# Editing a nanobody against an HrcA domain protein

The target was a heat-inducible transcription repressor HrcA C-terminal domain-containing protein from the Parcubacteria group.

Target sequence: MLIIKMETRQQEILNLVIKEYSETAEPVGSQILVEKYKLDISPAPVRMEMVELSEGGYLNQPYTSAGRVPTDKAYRFFVDQLPPGQSFRQ

Starting nanobody, numbered sequentially along its chain: QWQLVESGGGLVQAGGSLRLSCTASGFTIRNYVMGWYRQTAGNEREWVAFILHKIPPLYADSVKGRFTISRDNAKNTVYLQMNSLKPEDTAVYYCAAIDFDNKGIVHWGQGTPVTVSS

Predicted complex (target, then binder):
């Protein structure tokens, strides 16, 4: 069985979906991520990564044509990626 | 300038309760994801809980149903209500502020020790 490790770009996109959804409680689309967070990639590749994240169980599309919302798996990943026992300075 | 100060730790019997407080100065907690971590001797800090803006709080599996995180924005304070405490909950508890806008930088408090005796 293949264990698929999430790529750095997918991690960034997932974190931004979590941030945006936590602030708005609205399903998140690729265009708002690119525009609001000034990503250096176009919305099409971002949307493809969001589809892959959904297939991996990290995002859910609550209805056809809706943006994506994080799943419990996404929140677990977010918590696990933060460095335990490390401090970042201002 | 920025400071997080935890309080409320102490010695408690198994099955007991404690309420931890974390008061921020130099910034407004309303603008941040706030949370609690804990650390036992010889181990890395372990995530306990996050309180988010418009969605429900998140908890580690080991504390679900026993711990409740809350905030009082007017007092610039985050709380951790710890019920049904077990000896395994013995740790130094740290308050954390997560700055998503600055690449997930975590600002830590100094910690408050909690000891749960059997």
């Amino acid at each position: 069985m293949l264990i698929i490790k999430m790529e750095t770009r997918q991690q960034e996109i997932l974190n931004l979906v979590i941030k945006e959804y936590s602030e708005t409680a609205e399903p998140v689309g690729s265009q708002i991520l690119v525009e609001k967070y000034k990503l250096d990639i176009s919305p099409a590749p971002v949307r493809m990564e969001m589809v892959e994240l959904s297939e991996g169980g990290y995002l859910n599309q609550p209805y056809t044509s809706a943006g994506r919302v994080p799943t419990d798996k996404a929140y677990r990943f977010f918590v696990d990626q933060l460095p335990p026992g490390q401090s970042f300075r201002q | 300038q920025w400071q997080l100060v935890e309080s409320g730790g102490g010695l408690v019997q198994a099955g007991g309760s404690l309420r931890l407080s974390c008061t921020a100065s130099g910034f407004t907690i309303r603008n941040y994801v706030m949370g609690w971590y804990r650390q036992t001797a010889g181990n890395e800090r372990e995530w306990v809980a996050f309180i988010l803006h418009k969605i429900p709080p998140l908890y580690a599996d080991s504390v679900k149903g026993r711990f409740t995180i809350s905030r009082d924005n007017a007092k610039n304070t985050v709380y951790l209500q710890m019920n049904s405490l077990k000896p395994e909950d013995t740790a130094v508890y740290y308050c954390a502020a997560i700055d998503f806008d600055n690449k997930g930088i975590v600002h830590w408090g100094q910690g408050t020790p909690v000891t749960v005796s059997s």

All structures and binding outcomes here are predictions from computed models of the complex, not measurements.

## Step 1: Lys54Tyr and Val106Asn

Lys54Tyr in CDR2, paired with Val106Asn in CDR3, was predicted to be harmful. The binder's Lys54 had made a backbone-to-backbone hydrogen bond with target Ser22 and rested against Glu23 and Thr24, while Val106 had no lasting contact. The variant could not be placed reliably, so neither edit could be blamed alone. Both were dropped.

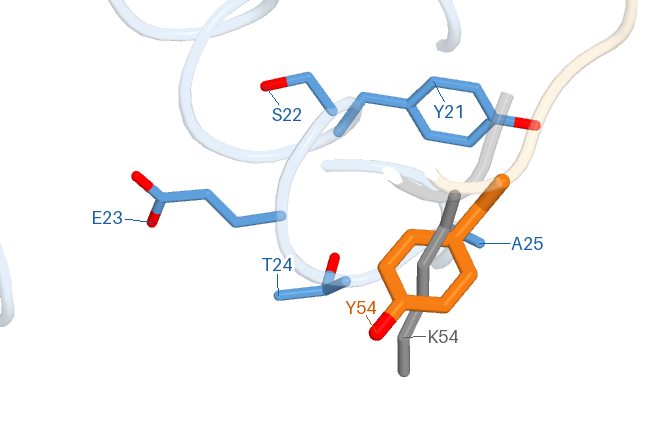
Lys54Tyr, with the old side chain in gray, the new one in orange and target residues Tyr21 through Ala25 in blue. Dashes in these pictures mark polar contacts in a single prediction; the description keeps to bonds found in a majority of the models.

## Step 2: His53Ser and Ile105Trp

With His53Ser in CDR2 and Ile105Trp in CDR3, the nanobody was predicted to bind worse. His53 had leaned on target Glu23, whereas Ile105 had no consistent partner. Shrinking one or enlarging the other may have hurt, but the modeled complex was too uncertain to tell. The starting sequence remained the working design.

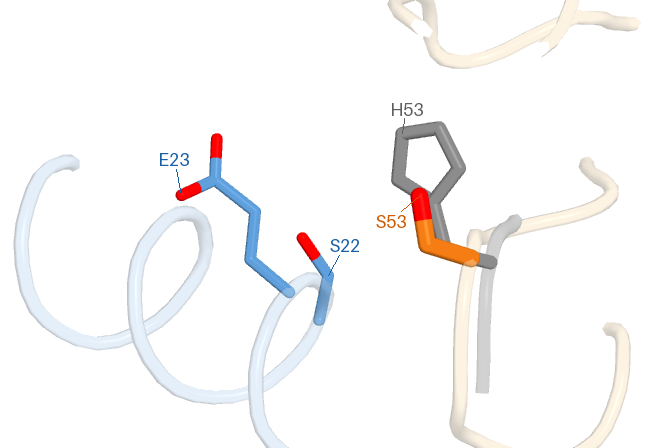
His53Ser beside target Ser22 and Glu23.

## Step 3: Ile55Val and Phe100Leu

Ile55Val in CDR2 and Phe100Leu in CDR3 were together predicted to be harmless, but offered no gain and were not kept. Valine preserved contact with target Tyr21 and Ser22 and added Ala25. Leucine retained target Lys19 and Phe78 and added Ile18, suggesting that position 100 did not need an aromatic ring.

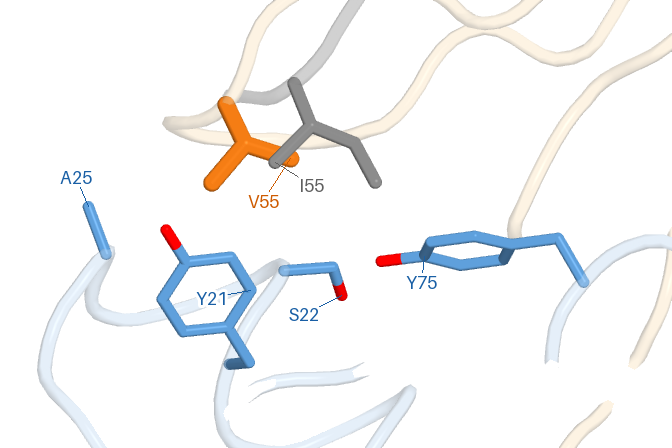
Ile55Val among target Tyr21, Ser22, Ala25 and Tyr75.

## Step 4: Gly104Asn and Ile105Pro

Expected affinity stayed about level after the CDR3 edits Gly104Asn and Ile105Pro. The binder shifted, and its new proline met target Pro83. Asparagine only grazed target Leu82 and Pro83, much as glycine had grazed Leu82. Neither edit was adopted.

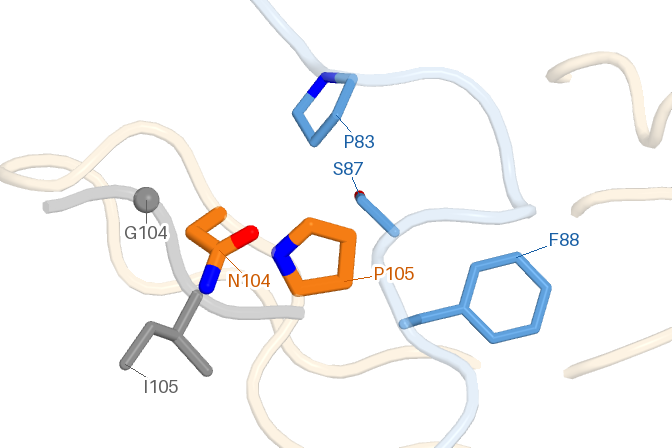
Ile105Pro and Gly104Asn near target Pro83, Ser87 and Phe88, with the old binder overlaid on the new pose.

## Step 5: Ile55Asp and Phe100Leu

Combining Ile55Asp with Phe100Leu was expected to reduce affinity, and the pair was discarded. No dependable binding arrangement emerged. Because Leu100 had been tolerated alongside Val55, aspartate was the likelier cause. Holding a charge against target Tyr21 and Ser22 probably carried a cost in shed water.

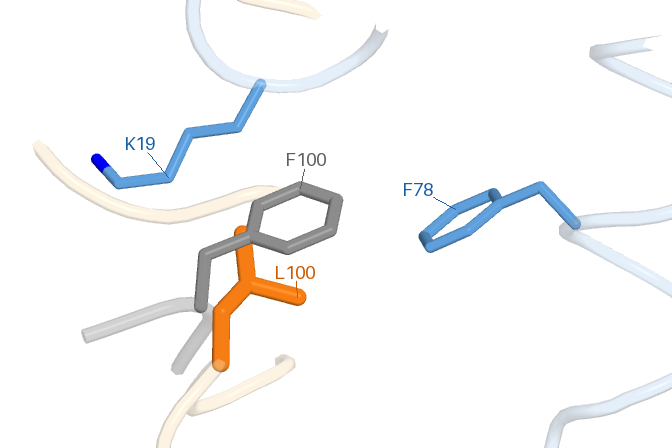
Phe100Leu near target Lys19 and Phe78, with the variant overlaid on the earlier design's pose.

## Step 6: Asp101Glu

Asp101Glu in CDR3 was predicted to be neutral and was not kept. Aspartate had formed a salt bridge with target Lys19, while the longer glutamate simply lay against that lysine. This particular bridge therefore seemed dispensable, at least with a negative charge still nearby.

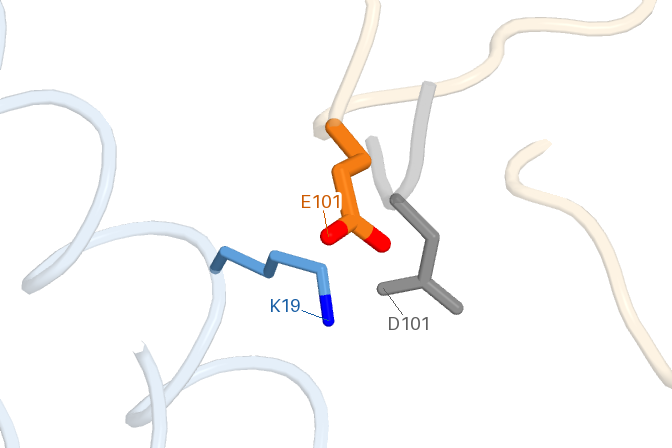
Asp101Glu next to target Lys19.

## Step 7: Leu52Phe and Ile55Val

The CDR2 pair Leu52Phe and Ile55Val was predicted to bind better and entered the working design. Leu52 had lacked a steady partner, but phenylalanine reached target Ser22 and Tyr75, plausibly filling space between them. Val55 kept target Tyr21 and Ser22.

The binder also repositioned. Its Trp47 hydrogen-bonded to target Asp80, its Leu58 met target Val79, and its Tyr59 backbone hydrogen-bonded to target Arg76. The new ring was an appealing explanation, although neither edit was tested alone.

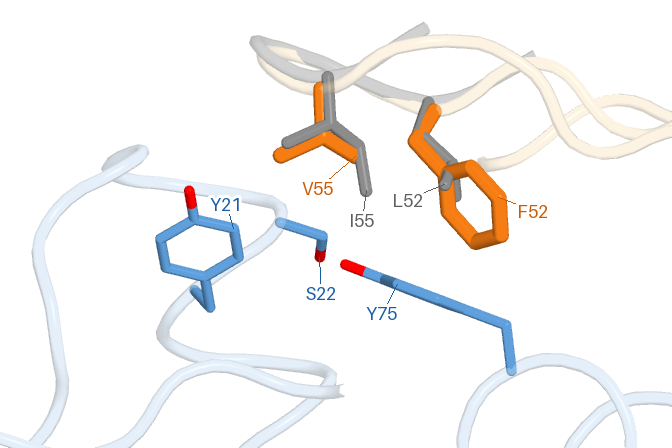
Ile55Val and Leu52Phe with target Tyr21, Ser22 and Tyr75.

## Step 8: Leu58Trp

Leu58Trp in CDR2 was predicted to be harmful, so leucine stayed. Tryptophan still touched target Tyr75 but traded Val79 for Arg76. The hydrogen bonds to target Asp80 and Arg76 disappeared, as did contact between binder Phe50 and target Leu82. Despite some new contacts elsewhere, the bulky indole probably disturbed the fit.

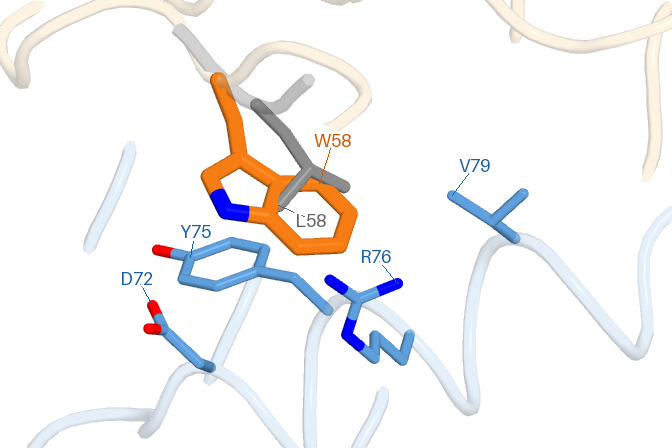
Leu58Trp among target Asp72, Tyr75, Arg76 and Val79.

## Step 9: Val55Ile and Phe100Ile

Val55Ile with Phe100Ile made little difference to predicted binding. Ile55 added target Ala25 and Tyr75, while Ile100 held target Lys19 and Phe78 and exchanged Ile18 for Asn15. Losing the hydrogen bonds to target Asp80 and Arg76 may have offset any gains. The working design was unchanged.

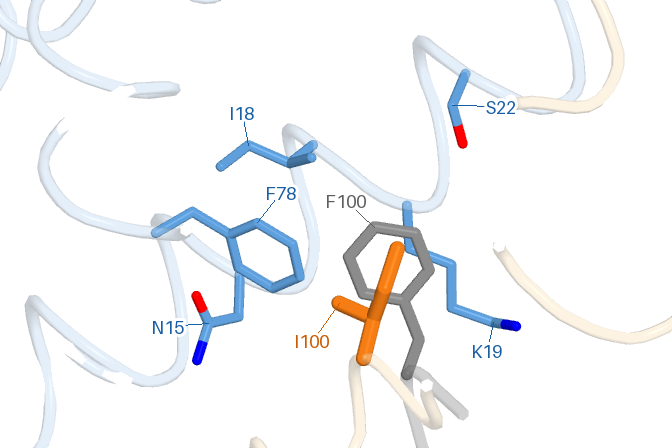
Phe100Ile with target Asn15, Ile18, Lys19, Ser22 and Phe78.

## Step 10: Phe100Tyr

Phe100Tyr was predicted to be harmless, without earning a place in the working design. Tyrosine retained target Ile18, Lys19 and Phe78 and added a hydrogen bond to Ser22, while those to target Asp80 and Arg76 were lost. A new hydrogen bond often brings little net benefit, since it replaces bonds to water.

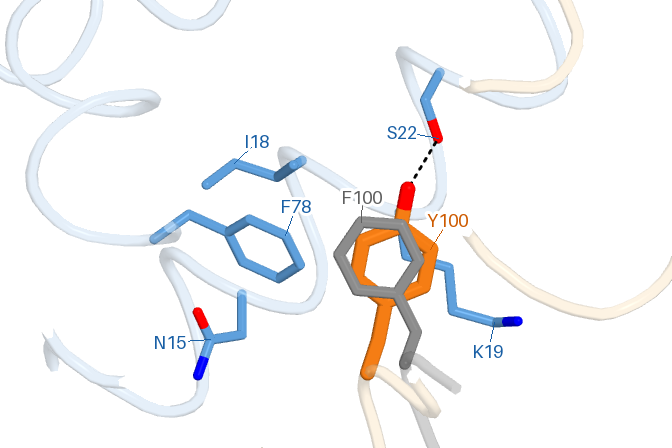
Phe100Tyr near target Ile18, Lys19, Ser22 and Phe78.

## Step 11: Lys54Thr

The Lys54Thr variant was predicted to bind worse and was set aside. Threonine hydrogen-bonded to the backbone of target Ser22, but lysine's backbone-to-backbone pairing was gone, along with its contacts with target Glu23 and Thr24. A long, flexible side chain seemed better suited to this stretch.

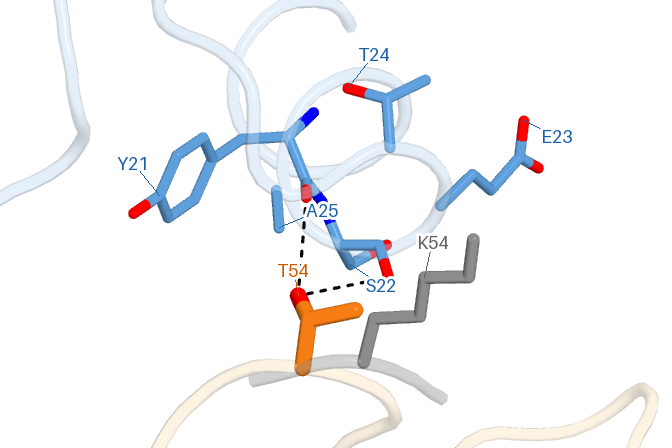
Lys54Thr along target Tyr21 through Ala25.

## Step 12: Val55Leu

Val55Leu was expected to reduce affinity, so valine remained. Leucine kept target Tyr21 and Ser22 and added Tyr75, and binder Trp108 gained a hydrogen bond to the backbone of target Gln86. These contacts did not explain the decline. Perhaps the site preferred branching close to the backbone, as in valine and isoleucine.

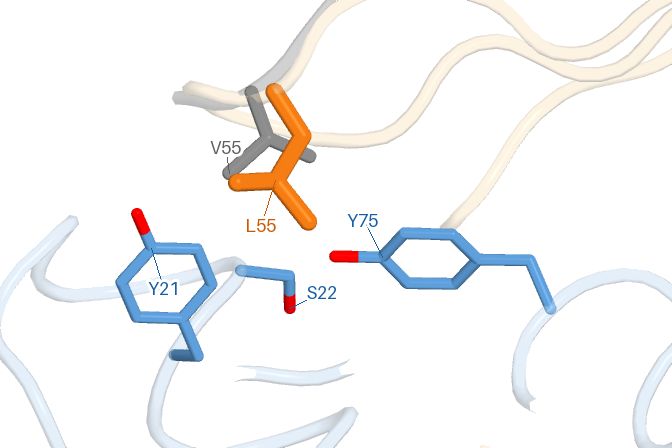
Val55Leu beside target Tyr21, Ser22 and Tyr75.

## Step 13: Phe100Ile and Gly104Lys

Together, Phe100Ile and Gly104Lys were predicted to be helpful, and both were carried forward. Ile100 kept target Lys19 and Phe78 but left Ile18, while Lys104 only brushed target Leu82. Binder Phe50, Val55 and Asp101 gained contact with target Phe78, Ala25 and Lys19, respectively, although binder Trp47 lost its bond to Asp80 and Leu58 left Val79. The benefit may have come from this broader resettling and could not be assigned to either edit.

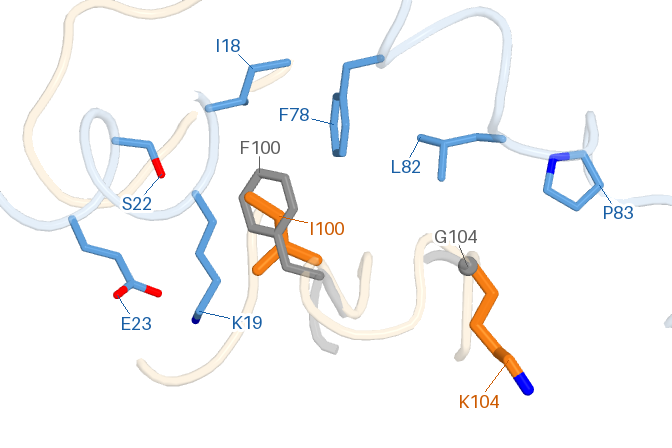
Phe100Ile and Gly104Lys near target Ile18, Lys19, Phe78 and Leu82.

## Step 14: Ile98Phe

Ile98Phe in CDR3 was expected to reduce affinity sharply and was rejected. Isoleucine had sat against target Leu82, and phenylalanine touched both Leu82 and Phe78. Contacts alone did not account for so large a penalty, but the ring may have been too bulky for the space.

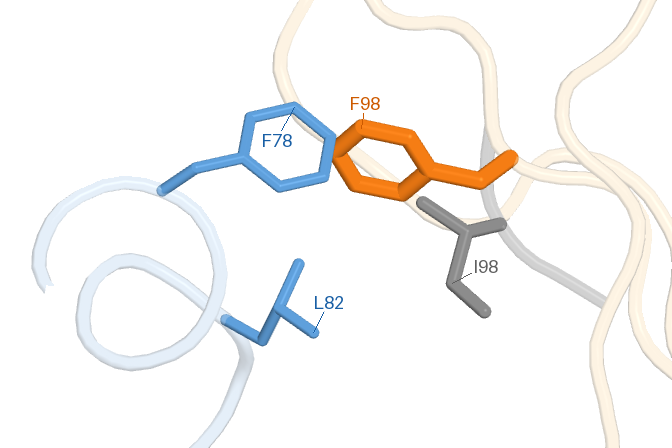
Ile98Phe with target Phe78 and Leu82.

## Step 15: Lys103Arg

Lys103Arg in CDR3 was expected to enhance affinity and joined the working design. Lysine had touched target Asn15 and Gln81. Arginine kept Asn15 and formed a salt bridge with target Glu12, probably helped by its longer reach and broad guanidinium group. Elsewhere, binder Trp108 met target Ser87, while a salt bridge between binder Asp61 and target Arg76 was lost.

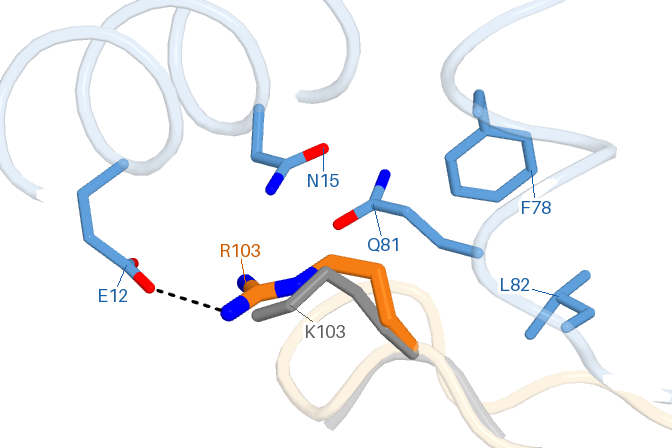
Lys103Arg near target Glu12, Asn15 and Gln81.

## Step 16: Phe52Met and Arg103Ser

With Phe52Met and Arg103Ser, the nanobody was predicted to bind far worse. Methionine kept target Ser22 and Tyr75 but lost Phe78, which the ring had by then reached. Serine hydrogen-bonded to target Asn15 but gave up the Glu12 salt bridge. Either loss could have mattered, and both edits were dropped.

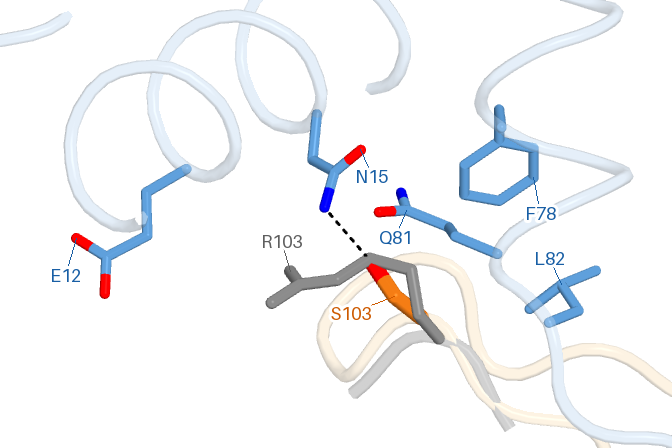
Arg103Ser near target Glu12, Asn15 and Gln81.

## Step 17: Lys54Arg and Ile98Val

Lys54Arg plus Ile98Val was predicted to be harmless, leaving the working design as it was. Arginine preserved lysine's contacts, including the backbone pairing with target Ser22, and added a hydrogen bond to the backbone of Glu23. Valine still met target Leu82. Both apparently did the jobs of the residues they replaced.

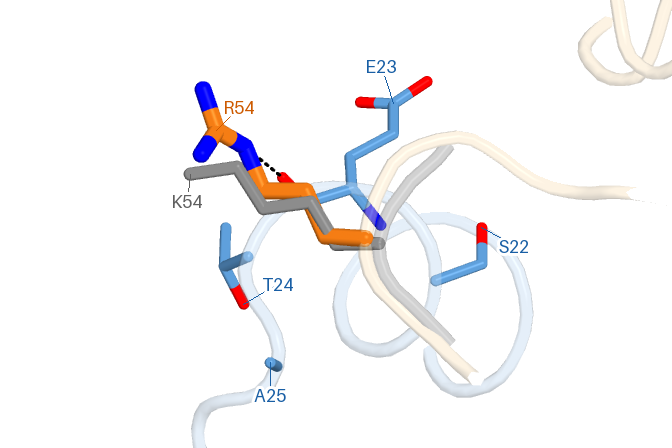
Lys54Arg along target Ser22, Glu23, Thr24 and Ala25.

## Step 18: Val55Lys and Ile105Gln

Val55Lys with Ile105Gln was predicted to be very harmful and was discarded. Lys55 left target Tyr21 and Ser22 for Tyr75 and a salt bridge with Asp72, while position 105 lost its faint contact with target Ser87. The binder shifted, and its Phe52 and Lys54 lost their hold on target Ser22. The new interactions apparently could not compensate.

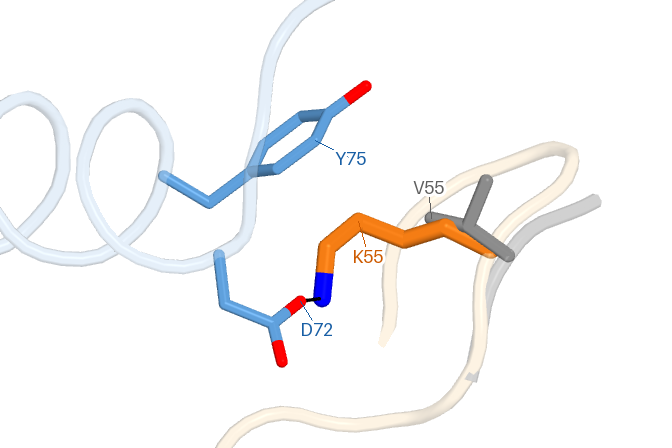
Val55Lys near target Asp72 and Tyr75, with the old binder overlaid on the new pose.

## The final design

The best design came from step 15 and carried Leu52Phe, Ile55Val, Phe100Ile, Lys103Arg and Gly104Lys. It was predicted to bind far better than the starting nanobody, with moderate confidence in the modeled interface.

Final sequence: QWQLVESGGGLVQAGGSLRLSCTASGFTIRNYVMGWYRQTAGNEREWVAFIFHKVPPLYADSVKGRFTISRDNAKNTVYLQMNSLKPEDTAVYYCAAIDIDNRKIVHWGQGTPVTVSS

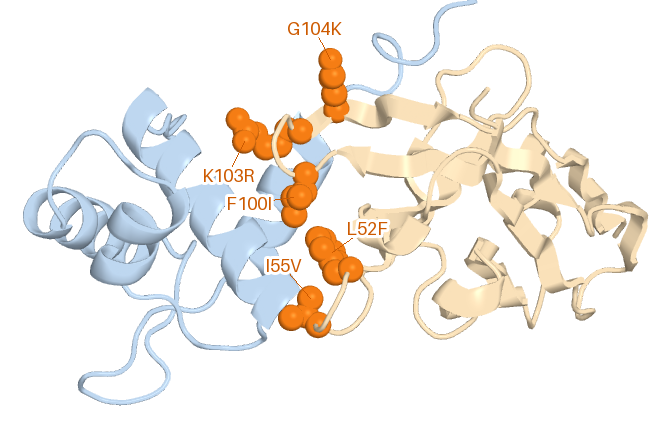
The whole final complex, with the target in pale blue, the binder in pale orange and side chains that differ from the start as orange spheres.

## What this target wants from a binder

The predictions favored well-fitted hydrophobic cover over target Tyr75, Phe78, Val79 and Leu82. Binder Trp47, Phe50 and Phe52 supplied aromatic rings, while leucine suited position 58 and isoleucine or valine suited 98. Position 100, against target Lys19 and Phe78, accepted aliphatic and aromatic residues alike.

Around target Tyr21 through Thr24, the models favored valine or isoleucine at binder position 55 and lysine or arginine at 54, with the backbone bond to target Ser22 intact. They also favored arginine at 103 facing target Glu12, and accepted either acidic residue at 101 beside target Lys19.

The predictions argued against large rings at 58 and 98, threonine at 54 and leucine at 55. Paired edits also cautioned against a charge at 55, and against giving up Phe52 and Arg103 together.